Designing a minibinder against plasmid stabilization system protein ParE

The target is ParE from Gammaproteobacteria: MRLKFTHESFNDLVRLREFIAEKNPSAAEKYARKLMSTIQNLIINPELGKILDEKPDVRELVAGNYIVRYSLRGDIIYILKVWHGKEYR

The starting binder is: DKKKEIKELLRTIKADLEIFVMIYRFNFDDDDDESIIVVSEERLAKWLEDIIELIERLIELIKEEQ

The predicted pose of the binder on its target:
Amino acid sequence: MRLKFTHESFNDLVRLREFIAEKNPSAAEKYARKLMSTIQNLIINPELGKILDEKPDVRELVAGNYIVRYSLRGDIIYILKVWHGKEYR
Amino acid sequence: DKKKEIKELLRTIKADLEIFVMIYRFNFDDDDDESIIVVSEERLAKWLEDIIELIERLIELIKEEQ
């Protein structure tokens, strides 16, 4: 499996990192490590996330305090959105 | 305290670069689905410019400590 970030999900990552670093600068490194491990788990287990009822080609994975929304298309995992559980979609 | 601010800025820069490397490693091959807009190299380059600005601030903080 290959994995790619959409334009939107990349902007989500930058926004989250800026928010986390502003509130707790030491947490930025933990955020990066958690994100990287979550991505590696998805590559190994692409069907790990729960299928959304209203969007059957979209899945959500809860990883610690973060929620990752993604889609499987062929051999590519597209990361569509990323947010913190307290942000709401 | 300048020492604390320097350490915090360095950790931020490190975290940004780790994320950049991850995205660069995953995103750039030629097999994209046309219906999905993936992040462009141009957008990543603009974020790298932001990281360079953080490094410039770090350099100024180090100079001020001397």

All structures and binding outcomes here are computational predictions, and none has been measured.

1. What happens with E8D, which shortens a glutamate in the binder's first helix that only grazes target P25? The design ranks higher and becomes the baseline. D8 rests against target P25 and S26, and binder T12 gains contact with target R17. The shorter side chain probably fits this target loop more closely while keeping its charge.

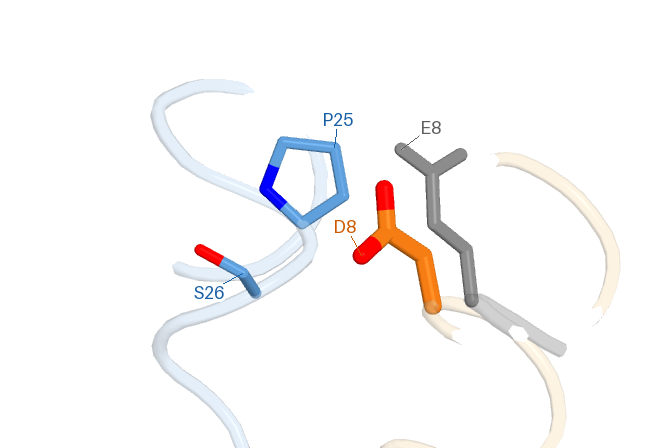
E8D is shown beside target P25 and S26, with the old side chain gray, the new one orange and target residues blue. These views use one predicted model apiece and draw its polar contacts as dashes; only those that persist from model to model count as bonds in the text.

2. How does D30E+V38E fare in the binder's loop, where D30 has no lasting partner and V38 lies against target K4 and Y78? It ranks far lower, and the baseline stays. No reliable bound arrangement emerges. A charge may be costly in the valine's close-packed site, but the substitutions are not tested separately.

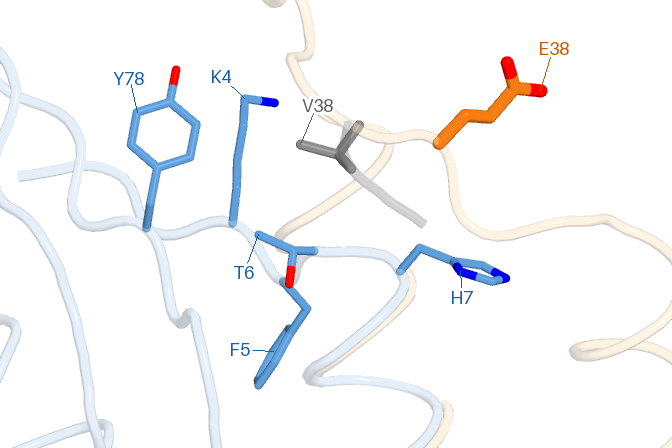
V38E is shown with target K4, F5, T6, H7 and Y78.

3. Binder T12 touches target R17, while R43, in the binder's second helix, lies against target H7 and F10 and hydrogen-bonds to N11. What does T12V+R43E do? The predicted effect is positive, and both substitutions join the baseline. V12 meets target A21 and P25, and E43 hydrogen-bonds to target H7 while still touching F10. A better nonpolar match, the new hydrogen bond, or both could explain the gain.

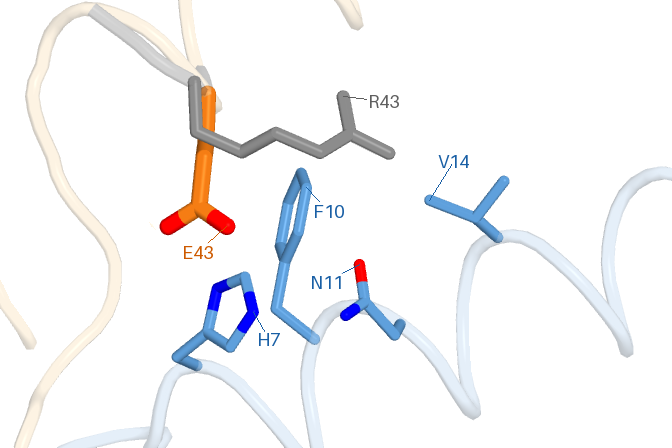
R43E is shown with target H7, F10, N11 and V14.

4. In the binder's first helix, I19 contacts target A32 and L35, and N27 contacts target K4 and F5, hydrogen-bonding to the F5 backbone. Where does I19W+N27L rank? Far lower, with no dependable placement on the target. Tryptophan may be too bulky, and leucine's side chain cannot make the hydrogen bond.

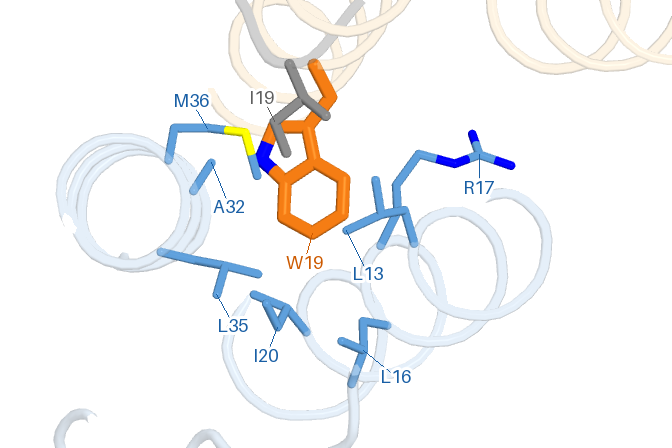
I19W is shown amid target residues including L13, A32, L35 and M36.

5. What about I19G+D29S, changing that same isoleucine and a binder loop aspartate that brushes target R2 and K4? The predicted effect is strongly negative, and again the complex cannot be modelled with confidence. Glycine removes the nonpolar side chain and tends to destabilize helices, a plausible cause, although D29S may contribute.

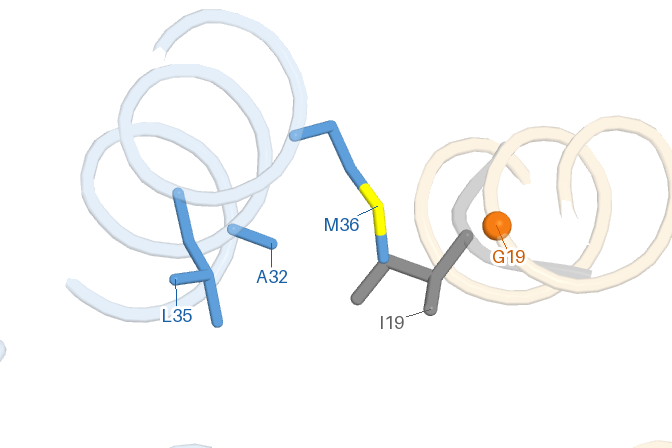
I19G is shown with target A32, L35 and M36.

6. Binder D30 now forms a salt bridge with target K4, and W47, in the binder's second helix, spans target F10, L13, V14 and R17. What follows from D30E+W47E? The design ranks far lower. E30 only skims target R2 and K4, and E47 retains just target F10. Replacing a broad ring with a charge probably leaves this largely nonpolar patch poorly covered, and the lost salt bridge may add to the cost.

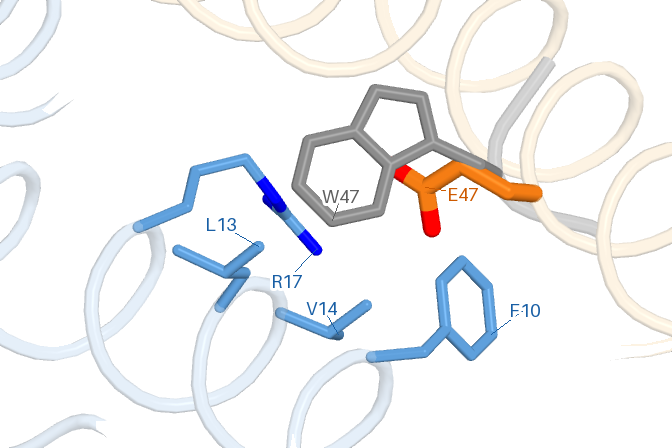
W47E is shown with target F10, L13, V14 and R17.

7. Nearby, binder L44 also leans on target F10, so what does L44F bring? A large negative predicted effect. F44 hardly reaches that ring, and the backbone hydrogen bond between binder V39 and target F5 disappears. The larger, stiffer side chain seems to disturb how the binder's loop sits along the target's strand.

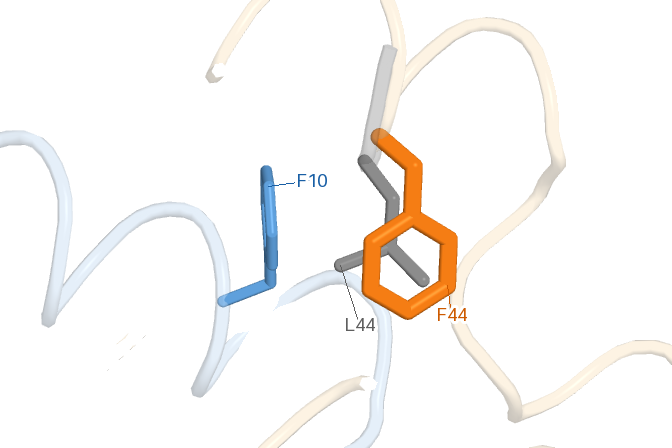
L44F is shown with target F10.

8. R11, in the binder's first helix, lies against target S26 and E29. How does R11N compare? It ranks far lower. Binder N11 makes only glancing contact with target P25, S26, A28 and E29. Arginine's reach and positive charge probably suit the surface around that glutamate, and asparagine offers neither.

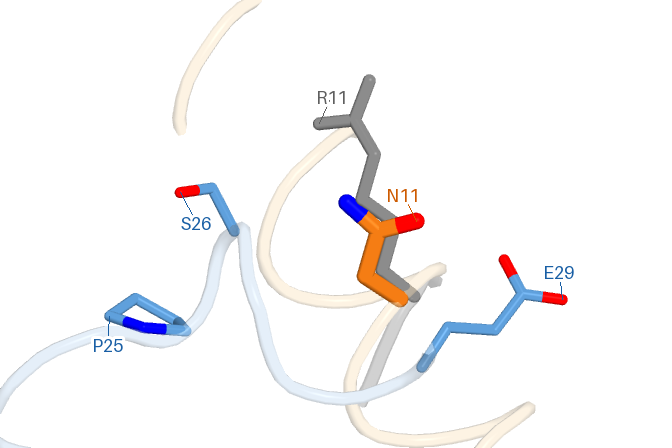
R11N is shown with target P25, S26 and E29.

9. What if D30N removes the charge from the binder aspartate paired with target K4? The ranking is essentially unchanged, and the baseline keeps D30. N30 barely reaches the lysine, while binder D33 and S35 gain polar contacts with target R73. The loop may be trading one interaction for others.

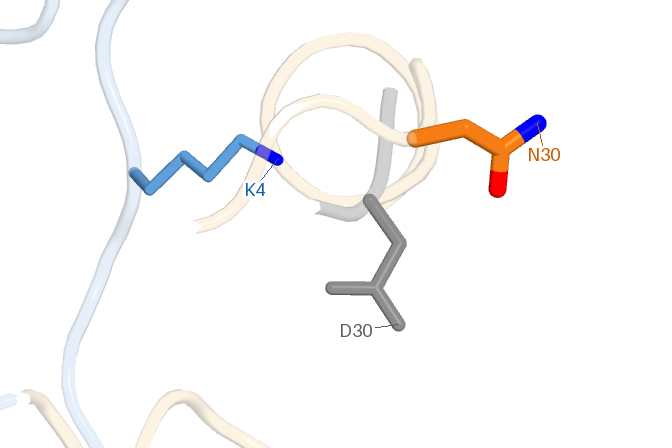
D30N is shown with target K4.

10. Binder E43 touches target H7 and F10 and hydrogen-bonds to the histidine. Which way does E43V move the design? It ranks lower. Valine still touches both residues but loses the hydrogen bond, and binder W47 loses target L13 and R17. This suggests that a polar link helps seat the second helix.

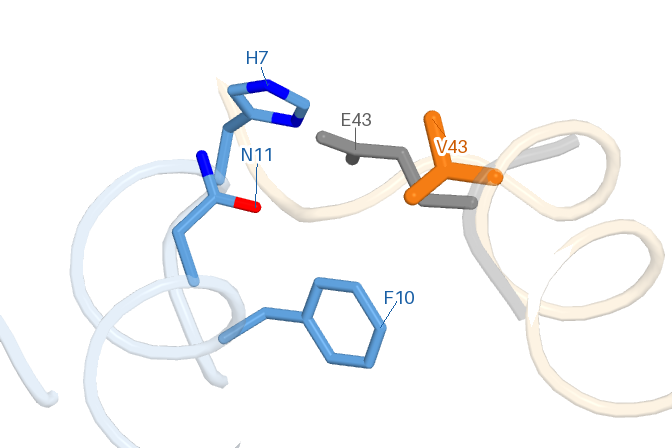
E43V is shown with target H7, F10 and N11.

11. With binder D8 against target P25 and S26, and binder L44 against target F10, what comes of D8M+L44F? The predicted effect is strongly negative. M8 keeps only target P25, and although F44 touches target F10, binder I37 loses its backbone hydrogen bond to target H7. L44F alone already ranks far lower, so this says little about methionine.

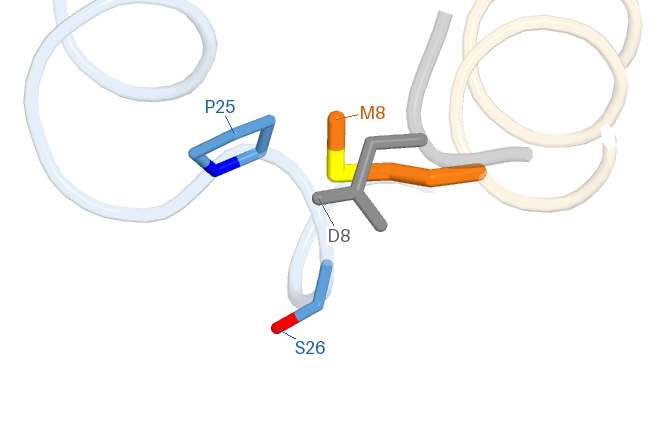
D8M is shown with target P25 and S26.

12. In the binder's first helix, E18 touches target M36, and M22 nestles among target F5, L35, M36 and I39. How does E18V+M22Q do? It ranks far lower. V18 shifts to target A32 and R33, while Q22 keeps only target M36, hydrogen-bonding to its backbone. A polar amide probably suits this hydrophobic cluster poorly, though V18 may share responsibility.

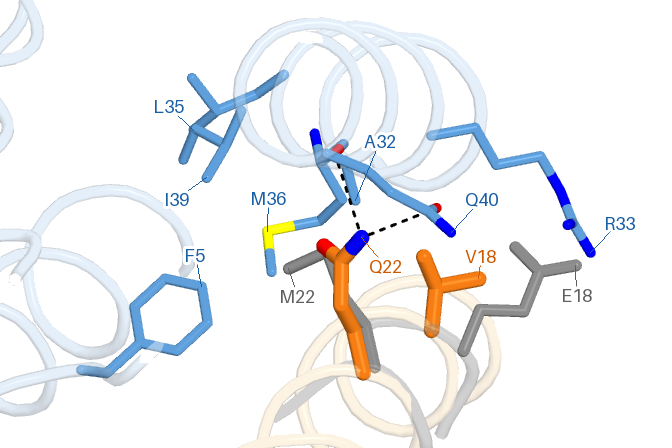
E18V+M22Q is shown with target residues including F5, A32, R33, L35, M36 and I39.

13. What should we expect from I19P+N27S, given that binder I19 meets target A32 and L35 and binder N27 hydrogen-bonds to the target's F5 backbone? The design falls far lower in rank. P19 touches target M36 instead, and S27 merely grazes target L3, K4 and F5. Proline may distort the helix, and serine may be too short to keep the hydrogen bond.

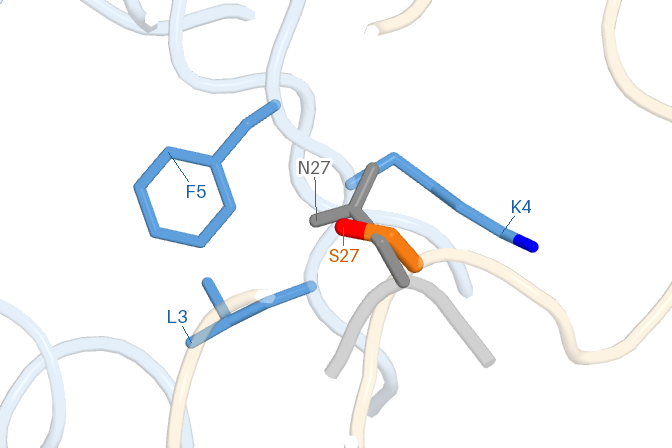
N27S is shown with target L3, K4 and F5.

14. E18A+L44V shortens binder side chains that touch target M36 and F10, respectively. What is the result? The predicted effect is negative. Both keep their partners, but binder D8 loses target S26 and binder E43 loses target F10. The fit may be looser, though the contacts do not reveal which substitution matters.

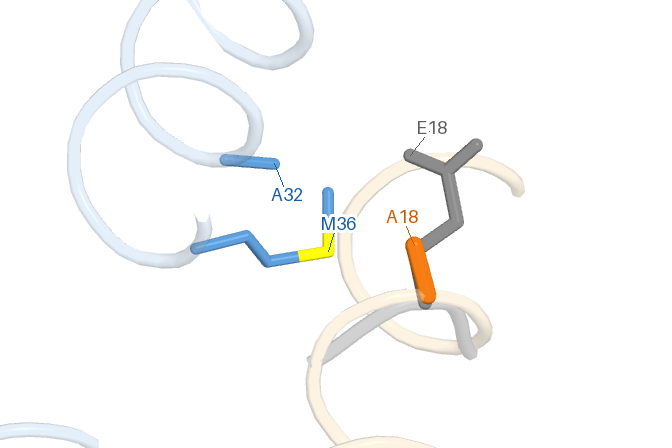
E18A is shown with target A32 and M36.

15. Binder E42 has no consistent target partner, whereas binder W47 covers target F10, L13, V14 and R17. Where does E42K+W47F land? It ranks far lower. K42 also finds no partner, and F47 reaches only target F10 and V14. The smaller ring probably covers too little of the patch, although an effect of the charge reversal cannot be excluded.

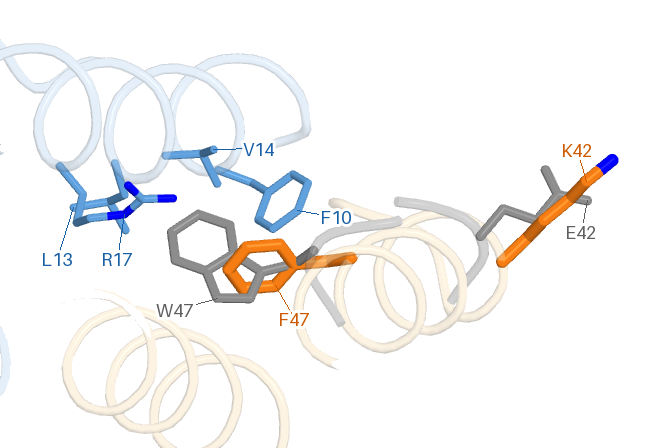
E42K+W47F is shown with target F10, L13, V14 and R17.

16. In the baseline, neither S35 nor I36 of the binder's loop holds a stable target contact. What does S35E+I36Y change? The design ranks higher and becomes the baseline. E35 forms a salt bridge with target R73 and a backbone hydrogen bond to target Y78. Y36 lies against target T6, S71, Y78 and L80, hydrogen-bonding to S71. Charge pairing and a ring with a polar tip plausibly anchor the loop on the target's strands, but their separate shares are unknown.

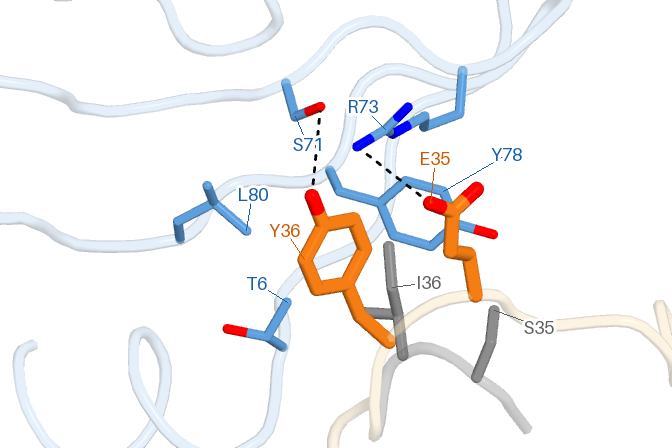
S35E+I36Y is shown with target T6, S71, R73, Y78 and L80.

17. Binder D31, in the loop, now forms a salt bridge with target R2, and binder D50, in the second helix, forms one with target R17 while sitting near target E18. How does D31N+D50N fare? Its predicted effect is negative. Each asparagine scarcely touches its arginine. Losing these charge pairs apparently outweighs any relief of repulsion from target E18.

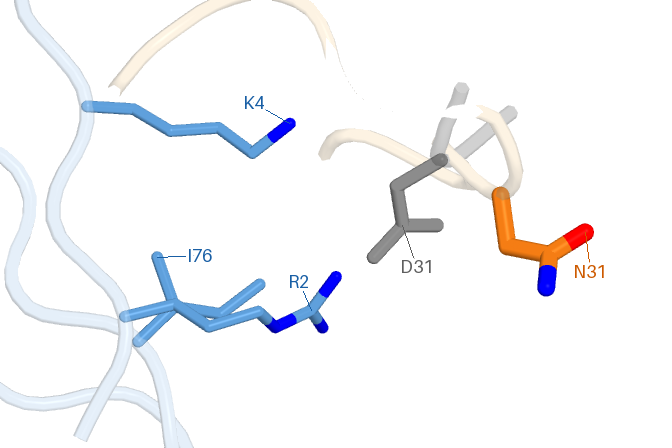
D31N is shown with target R2, K4 and I76.

18. F26, in the binder's first helix, sits against target L3, I39 and I43, and binder D29 makes salt bridges with target R2 and K4. What does F26D+D29S yield? A design that ranks far lower. D26 contacts target R2 instead, while S29 hydrogen-bonds to target R2 and K4. Vacating the hydrophobic site is a likely cause, with the lost salt bridges possibly contributing.

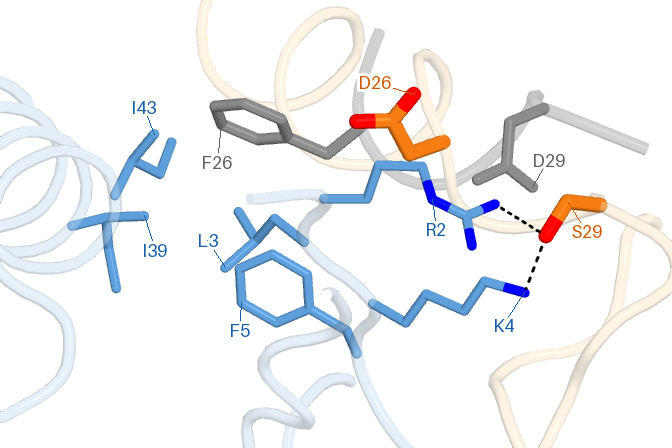
F26D+D29S is shown with target R2, L3, K4, F5, I39 and I43.

19. What about D29A+V38L, which changes that same salt-bridging aspartate and the binder valine against target K4 and Y78? The ranking stays about level, so neither substitution is kept. A29 makes no lasting contact, L38 preserves the valine's partners, and binder D30 pairs with target R2. Neighboring acidic residues may cover for one another, and leucine appears tolerable in this combination.

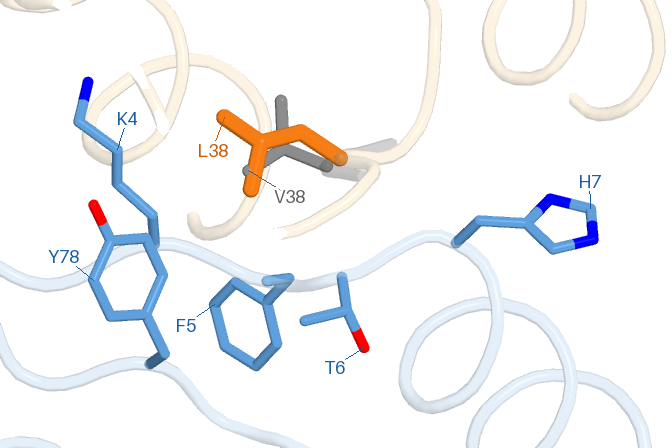
V38L is shown with target K4, F5, T6, H7 and Y78.

The best design carries E8D+T12V+S35E+I36Y+R43E, ranks far higher than the start and has a confidently predicted interface: DKKKEIKDLLRVIKADLEIFVMIYRFNFDDDDDEEYIVVSEEELAKWLEDIIELIERLIELIKEEQ

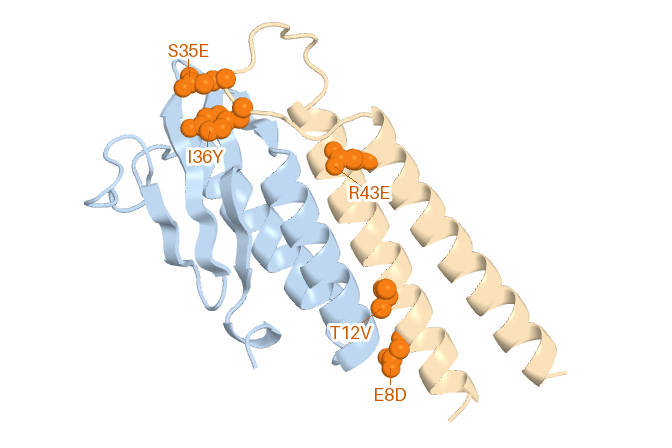
The final complex is shown with the target pale blue, the binder pale orange and side chains that differ from the start as orange spheres.

What, then, does ParE want from a binder? The predictions favor a nonpolar face on the first helix, with binder I19, M22 and F26 against target L3, F5, A32, L35, M36, I39 and I43. On the second helix, they favor leucine at 44 beside target F10 and tryptophan at 47 across target F10, L13, V14 and R17. Between these regions, binder N27, I37 and V39 hydrogen-bond to the target backbone at F5 and H7, with a nonpolar side chain preferred at binder position 38. Much of this evidence comes from paired substitutions, so individual roles remain inferences.

Around that core, the predictions favor a binder with a short acid at 8, arginine at 11 near target E29, and a hydrogen-bonding glutamate at 43, which arrives together with valine at 12. They also favor glutamate at 35 paired with tyrosine at 36 on the target's strands, and acids facing target R2, K4 and R17, although the charges at binder 29 and 30 each appear dispensable. They disfavor designs that put polar or charged groups in the hydrophobic sites, place glycine, proline or tryptophan at 19, enlarge 44 to phenylalanine, or shrink the side chains at 11 and 47.